Recognition of a c-type cytochrome by a minibinder

A phenylalanine in a proline-rich loop is the landmark of this site on a c-type cytochrome from Hyphomicrobiales. The binder, 85 residues long, meets it with a strand and a helix.

Target sequence: MTIVFSDVKTILDRIIGDWEVEHGRAPQLSTHSDNFGWSNRAQLLNSTARGRRLIQPEFVGSADASEANLIRVLTNGLPFVPRMPAGGPFLSDEEILTIKTWIESGAPE

Starting binder: QYLTMKFKAPNYREGRVHEYEYAFPANTPEEVIEEAAKEIKEYILEENEDLSEEFYEKLEKELDKILKERMEELRREIEEYRRRQ

Here is the predicted structure of the unmutated complex.
């Protein structure tokens, strides 16, 4: 079964919704200088946070998709970015694998 | 080749304790560790915007202690990793 963008959007929408319920507020996911979101495939692929691409183009269609910033922050974080969404709840390993597989397969529509 | 740094810190805006997790390359230089400590502190303080001066000062002191301890732990882990190479 091919993982498509709507599968990824569903996962991301769900975890942000869960976060909002847990925390009683909307998360602040970007700064005013970022182009950030996942309303559609193009937006996600062009998204930045803190001046860094979420999905660096070299990892799209690559066996190294786990190195994409998006996957790193969903898994453990980075030196300057906590595991996301900050404070939890977090995605399951299966959900992270779904997103990783989507990137690895070329991020199809 | 990544080391995980986990810690808990209060979020007074939400009245809860949040868990934070960051990942550092095992060869992270000291200057990056110092910069990360500052950036992490600023991030958590920003999550707690609109606190009274009393709670802001309390949180700042707690974060200084927590991050000092966690960064010392991270430095020890980096040294351990380097020693075993």
């Amino acid at each position: 079964m091919t993982i498509v963008f709507s599968d990824v959007k569903t996962i991301l929408d769900r975890i942000i919704g869960d976060w909002e319920v847990e925390h009683g507020r909307a998360p602040q996911l970007s700064t005013h200088s970022d182009n950030f979101g996942w309303s559609n495939r193009a937006q996600l692929l062009n998204s930045t946070a803190r001046g860094r691409r979420l999905i660096q183009p070299e990892f799209v269609g690559s066996a190294d998709a786990s190195e994409a910033n998006l996957i790193r922050v969903l898994t453990n974080g980075l030196p300057f970015v906590p595991r996301m969404p900050a404070g939890g709840p977090f995605l399951s390993d299966e959900e992270i694998l779904t997103i990783k597989t989507w990137i690895e397969s070329g991020a199809p529509e | 080749q990544y080391l995980t740094m986990k810690f808990k810190a209060p979020n007074y805006r939400e009245g809860r304790v949040h868990e934070y997790e960051y990942a550092f390359p095992a060869n992270t230089p000291e200057e990056v560790i110092e910069e990360a400590a500052k950036e992490i502190k600023e991030y958590i303080l920003e999550e707690n915007e609109d606190l009274s001066e009393e709670f802001y000062e309390k949180l700042e002191k707690e974060l200084d202690k927590i991050l000092k301890e966690r960064m010392e732990e991270l430095r020890r882990e980096i040294e351990e990793y380097r020693r075993r190479q």

At the outset, that phenylalanine, target F80, lies against V32, E35, A36 and E39 of the binder's first helix. The binder's second strand runs past target N76 to R83, and a binder loop reaches target H23 and R25. All structures and binding outcomes here are computational estimates, and none has been measured. Each variant is built on the best design so far, the incumbent, and compared with it. Edits always name binder residues.

(1) Y22→F with V32→E appears, in the prediction, to have little effect on binding. On the second strand, F22 keeps the tyrosine's packing against target F80, V81 and P82 but loses P79. On the helix, E32 leaves F80, while binder E21 gains a salt bridge to target R83. The losses may be minor or offset. The starting design stays.

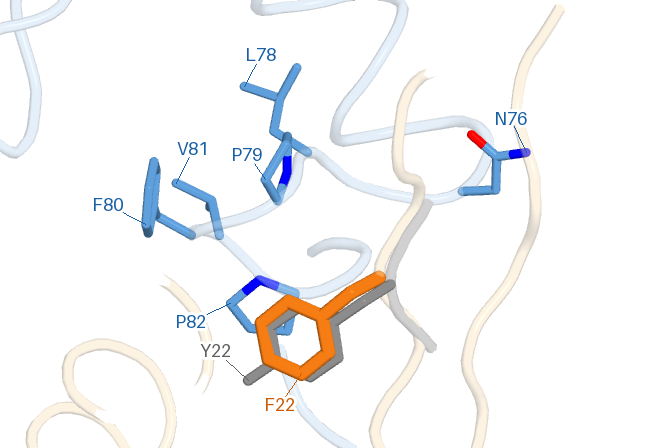
Y22→F beside target P79 to P82, with the old side chain gray, the new one orange and target residues blue. These views use one predicted model apiece and draw its polar contacts as dashes; a bond that most other predictions lack is treated as absent in the text.

(2) With E21→Q and A23→S, predicted binding comes out stronger. Q21 preserves the glutamate's hydrogen bond to target N76, its packing on N76 and R83, and its backbone pairing with R83. S23 trades packing on N76 for a hydrogen bond to the target's G77 backbone. The new hydroxyl or the removed charge could be responsible. Both strand edits are carried forward.

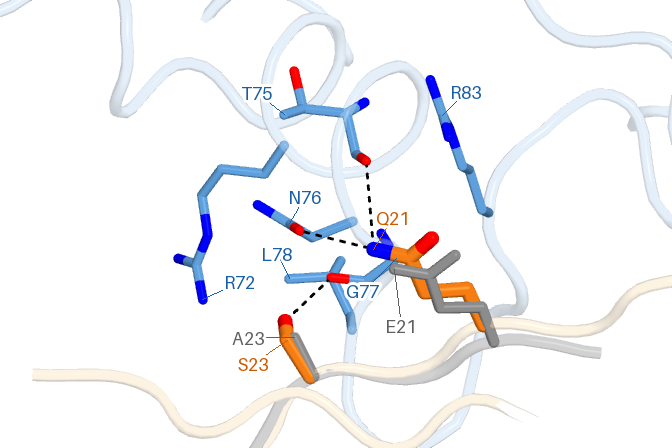
E21→Q and A23→S with target N76, G77 and R83.

(3) For Y2→E with V32→I, the prediction is essentially no change. On the first strand, a salt bridge to target R72 replaces the tyrosine's hydrogen bond and packing there, perhaps an even trade. I32 touches target F80 as valine does. The incumbent stands.

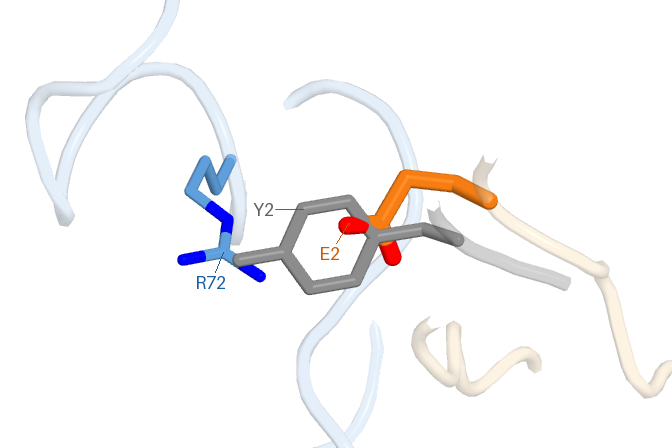
Y2→E with target R72.

(4) Under Y43→L and E47→D, both in the first helix, binding is expected to be largely unaffected. Leucine gives up target P82 and A86 and only grazes F80, while the shorter acid keeps the salt bridge to target R25. New hydrogen bonds from binder H18 and E19 may compensate. Neither edit is kept.

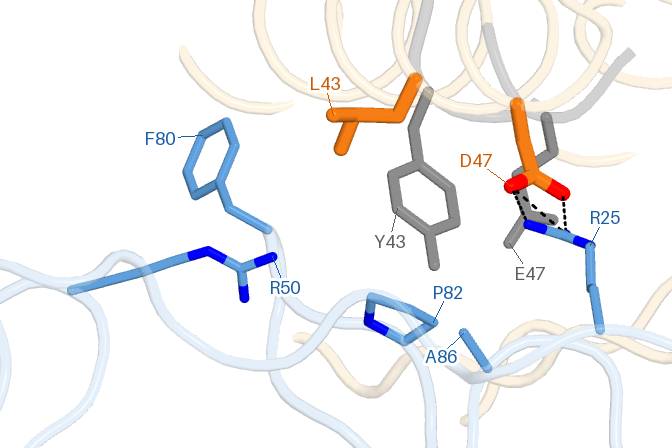
Y43→L and E47→D with target R25, F80, P82 and A86.

(5) According to the prediction, E14→S with E47→D makes the binder worse at holding the target. In the binder's loop, E14 packs on and hydrogen-bonds to target H23 and forms a salt bridge with R25; serine does none of this. D47 keeps its bridge and was tolerated in variant 4, so suspicion falls on losing E14.

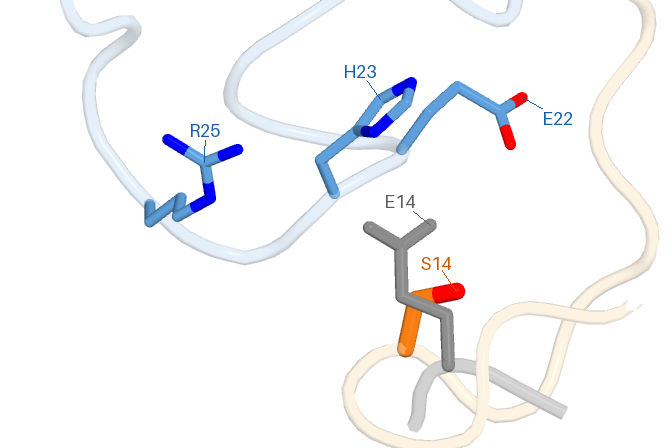
E14→S with target E22, H23 and R25.

(6) E14→G with Q21→E appears to impair modelled binding. Glycine, lacking a side chain, forfeits target H23 and R25. E21 gains a salt bridge to target R83 but loses the hydrogen bond to N76. Either edit could contribute, and both are dropped.

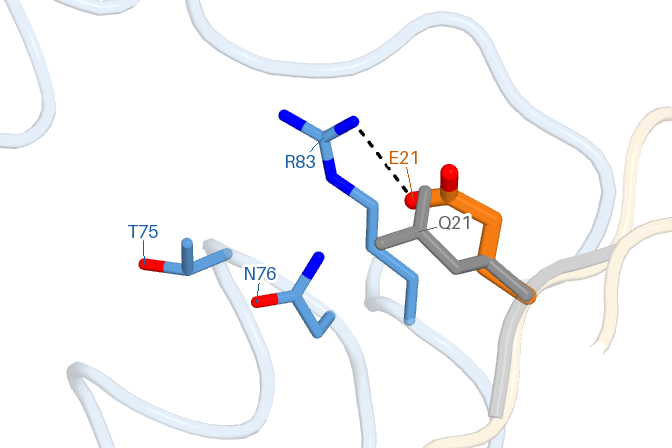
Q21→E with target T75, N76 and R83.

(7) With M5→L and E39→M, predicted binding comes out far weaker. The model cannot place the binder reliably, so the new contacts are unknown. In the incumbent, M5 on the first strand has no lasting target contact and E39 rests on target F80. These contacts do not explain the collapse.

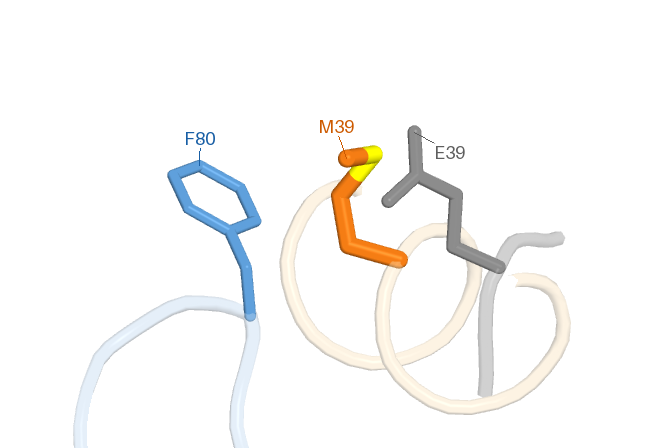
E39→M with target F80.

(8) For S23→T with A36→W, the prediction is a large regression, with no dependable bound structure. Threonine adds a methyl where serine bonds to the target's G77 backbone, and tryptophan puts a bulky ring where alanine meets target F80. Crowding at either position is plausible.

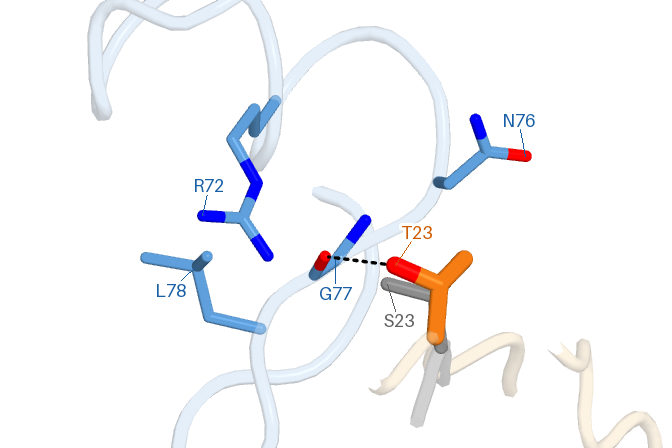
S23→T with target N76, G77 and L78.

(9) Under F24→Y and E39→M, binding is expected to be strongly favoured. Y24, on the second strand, still packs on target P79 and adds a hydrogen bond to its backbone. M39 offers target F80 a flexible, nonpolar neighbour in place of an acid. Binder S23 shifts from its G77 bond to packing on N76. Both edits suit their surroundings, though their shares cannot be separated, and M39 alone evidently does not account for variant 7. This becomes the incumbent.

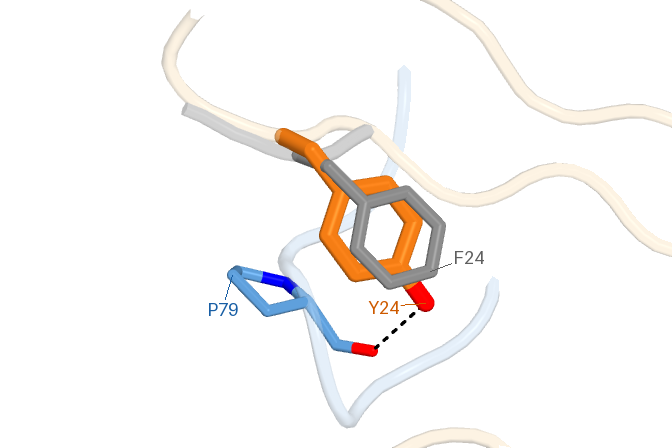
F24→Y with target P79.

(10) According to the prediction, H18→G with Y43→H weakens the binder's hold. Strand residue H18 packs on target H23 and G87, whereas glycine only brushes G87. H43 loses P82 and scarcely reaches A86, and binder Y2 loses a hydrogen bond to target E67. New contacts from binder R16 and E19 apparently cannot make up for the thinner packing.

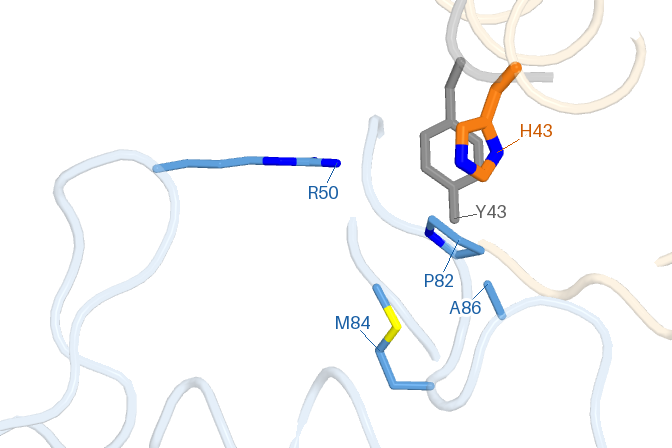
Y43→H with target R50, P82 and A86.

(11) S23→T with A36→M appears to impair modelled binding severely, leaving no trustworthy placement. As in variant 8, the edits enlarge two small residues, here lying against target N76 and F80. Both positions may be tight, but neither edit is tested alone.

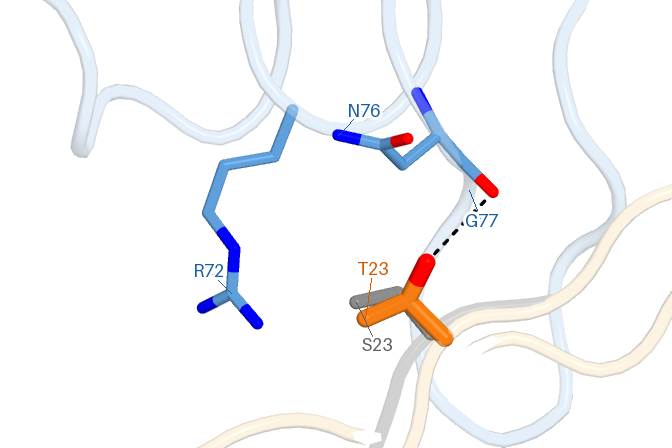
S23→T with target R72, N76 and G77.

(12) With Y22→I and E47→R, predicted binding comes out far weaker and the complex is uncertain. Isoleucine removes the ring that spans target F80, V81 and P82, which phenylalanine preserved in variant 1. Arginine brings positive charge near target R25, which E47 touches only lightly in this incumbent. Lost packing and repulsion are both credible causes.

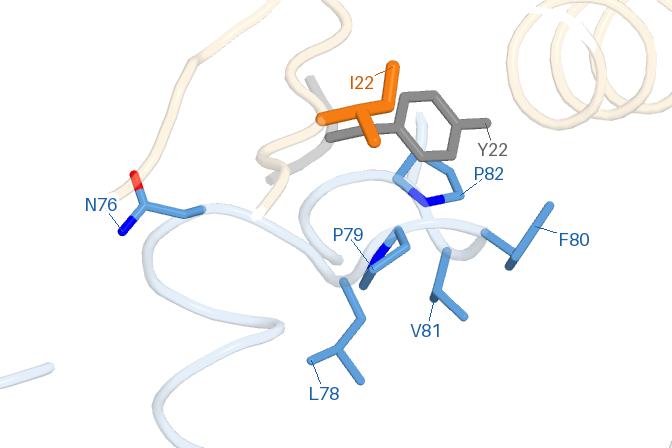
Y22→I with target P79 to P82.

(13) For R16→Y with Y43→Q, the prediction is a large step back. On the second strand, Y16 still packs on target E22 but lacks arginine's salt bridge to it and hydrogen bond to H23. Q43 exchanges packing on P82 and A86 for a hydrogen bond to the F80 backbone. Since variant 4 tolerates losing that packing, the missing arginine may matter more.

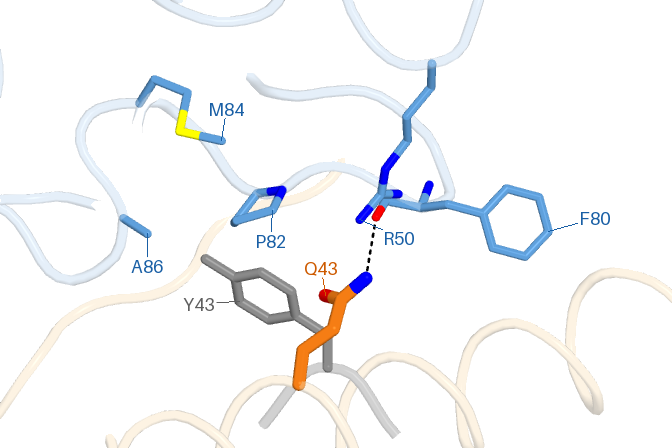
Y43→Q with target F80, P82 and A86.

(14) Under V17→E and Y20→L, both on the second strand, binding is expected to be favoured. Position 17 has no steady contact before or after. L20 settles against target P82, which tyrosine only skims, and binder Q21 gains a hydrogen bond to the N76 backbone, although binder Y43 leaves A86. A better nonpolar fit to the proline is a plausible, unisolated cause. Both edits join the incumbent.

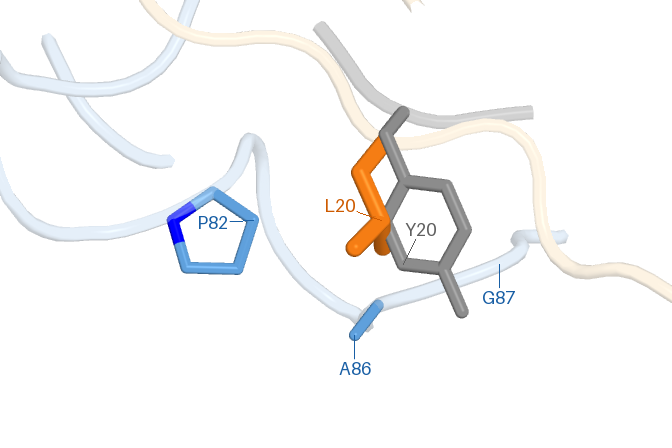
Y20→L with target P82, A86 and G87.

(15) According to the prediction, Y2→N with E14→W loosens the binder's grip. N2 loses the tyrosine's hydrogen bond to target E67 and packing on R72. W14 lies against target R25 but supplies neither the salt bridge nor the bond to H23, and binder R16 loses its H23 bond too. Bulk seems a poor substitute for these polar links.

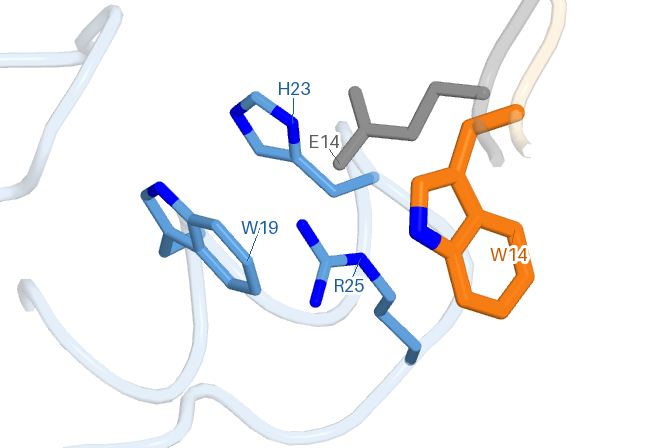
E14→W with target W19, H23 and R25.

(16) E14→T with Y43→W appears to impair modelled binding. Threonine makes none of the glutamate's contacts, and the bond from binder R16 to target H23 again disappears. W43 moves from target P82 to R50 and V81. Every replacement of E14 accompanies a decline, which suggests that its reach and charge matter, though each comes with a second edit.

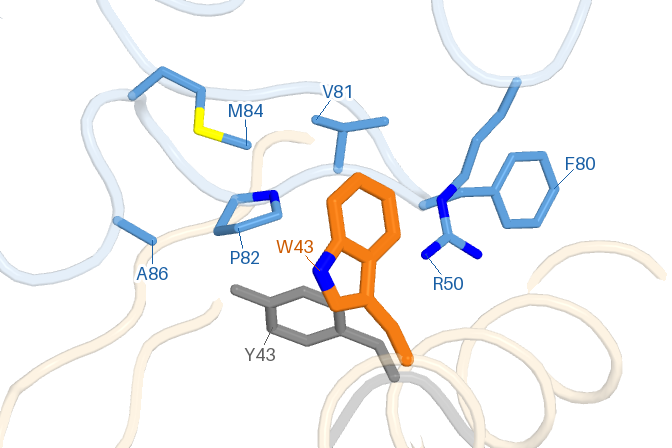
Y43→W with target R50, V81 and P82.

(17) With Q21→L and Y24→A, predicted binding comes out far weaker, and no convincing complex emerges. Leucine cannot make glutamine's side-chain hydrogen bonds to target N76, and alanine lacks both the ring and the hydroxyl that engage P79. The strand probably loses two anchors at once.

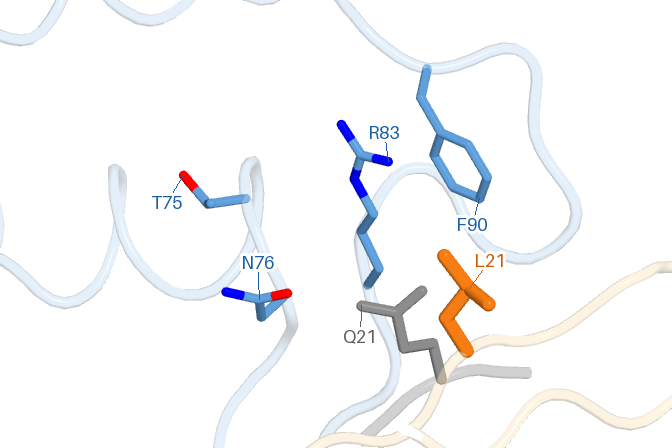
Q21→L with target T75, N76 and R83.

The best design is variant 14, which carries V17→E, Y20→L, E21→Q, A23→S, F24→Y and E39→M. Its modelled interface is confident, and its predicted binding is far better than that of the starting design.

Final binder: QYLTMKFKAPNYREGREHELQYSYPANTPEEVIEEAAKMIKEYILEENEDLSEEFYEKLEKELDKILKERMEELRREIEEYRRRQ

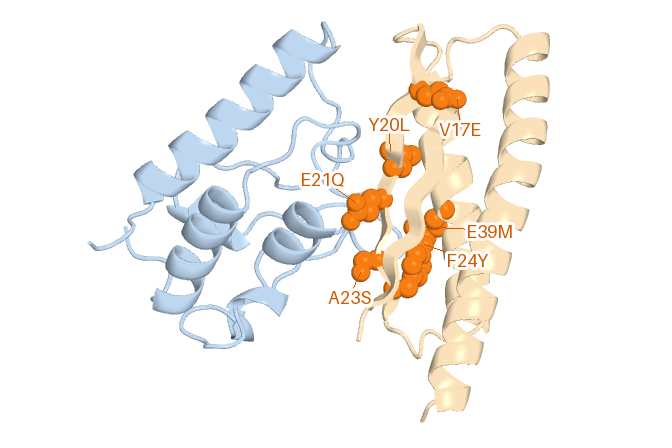
The final complex, with the target pale blue, the binder pale orange and side chains that differ from the start as orange spheres.

The predictions favour a binder that encloses the target's P79 to P82 loop with nonpolar surface: leucine at binder position 20, an aromatic ring at 22, tyrosine at 24 and methionine at 39. Beside it, glutamine at 21 hydrogen-bonds to target N76 and pairs its backbone with R83. At the target's E22, H23 and R25 patch, they favour a long acid at binder position 14, arginine at 16 and histidine at 18. Positions 2, 32 and 43 accept some substitutions, though none tried brings a predicted gain.

Since all edits come in pairs, the cautions are inferences. The predictions argue against enlarging binder S23 and A36, replacing E14 or R16, removing the rings at 22 and 24 or the polar group at 21, and placing a positive charge at 47, near target R25.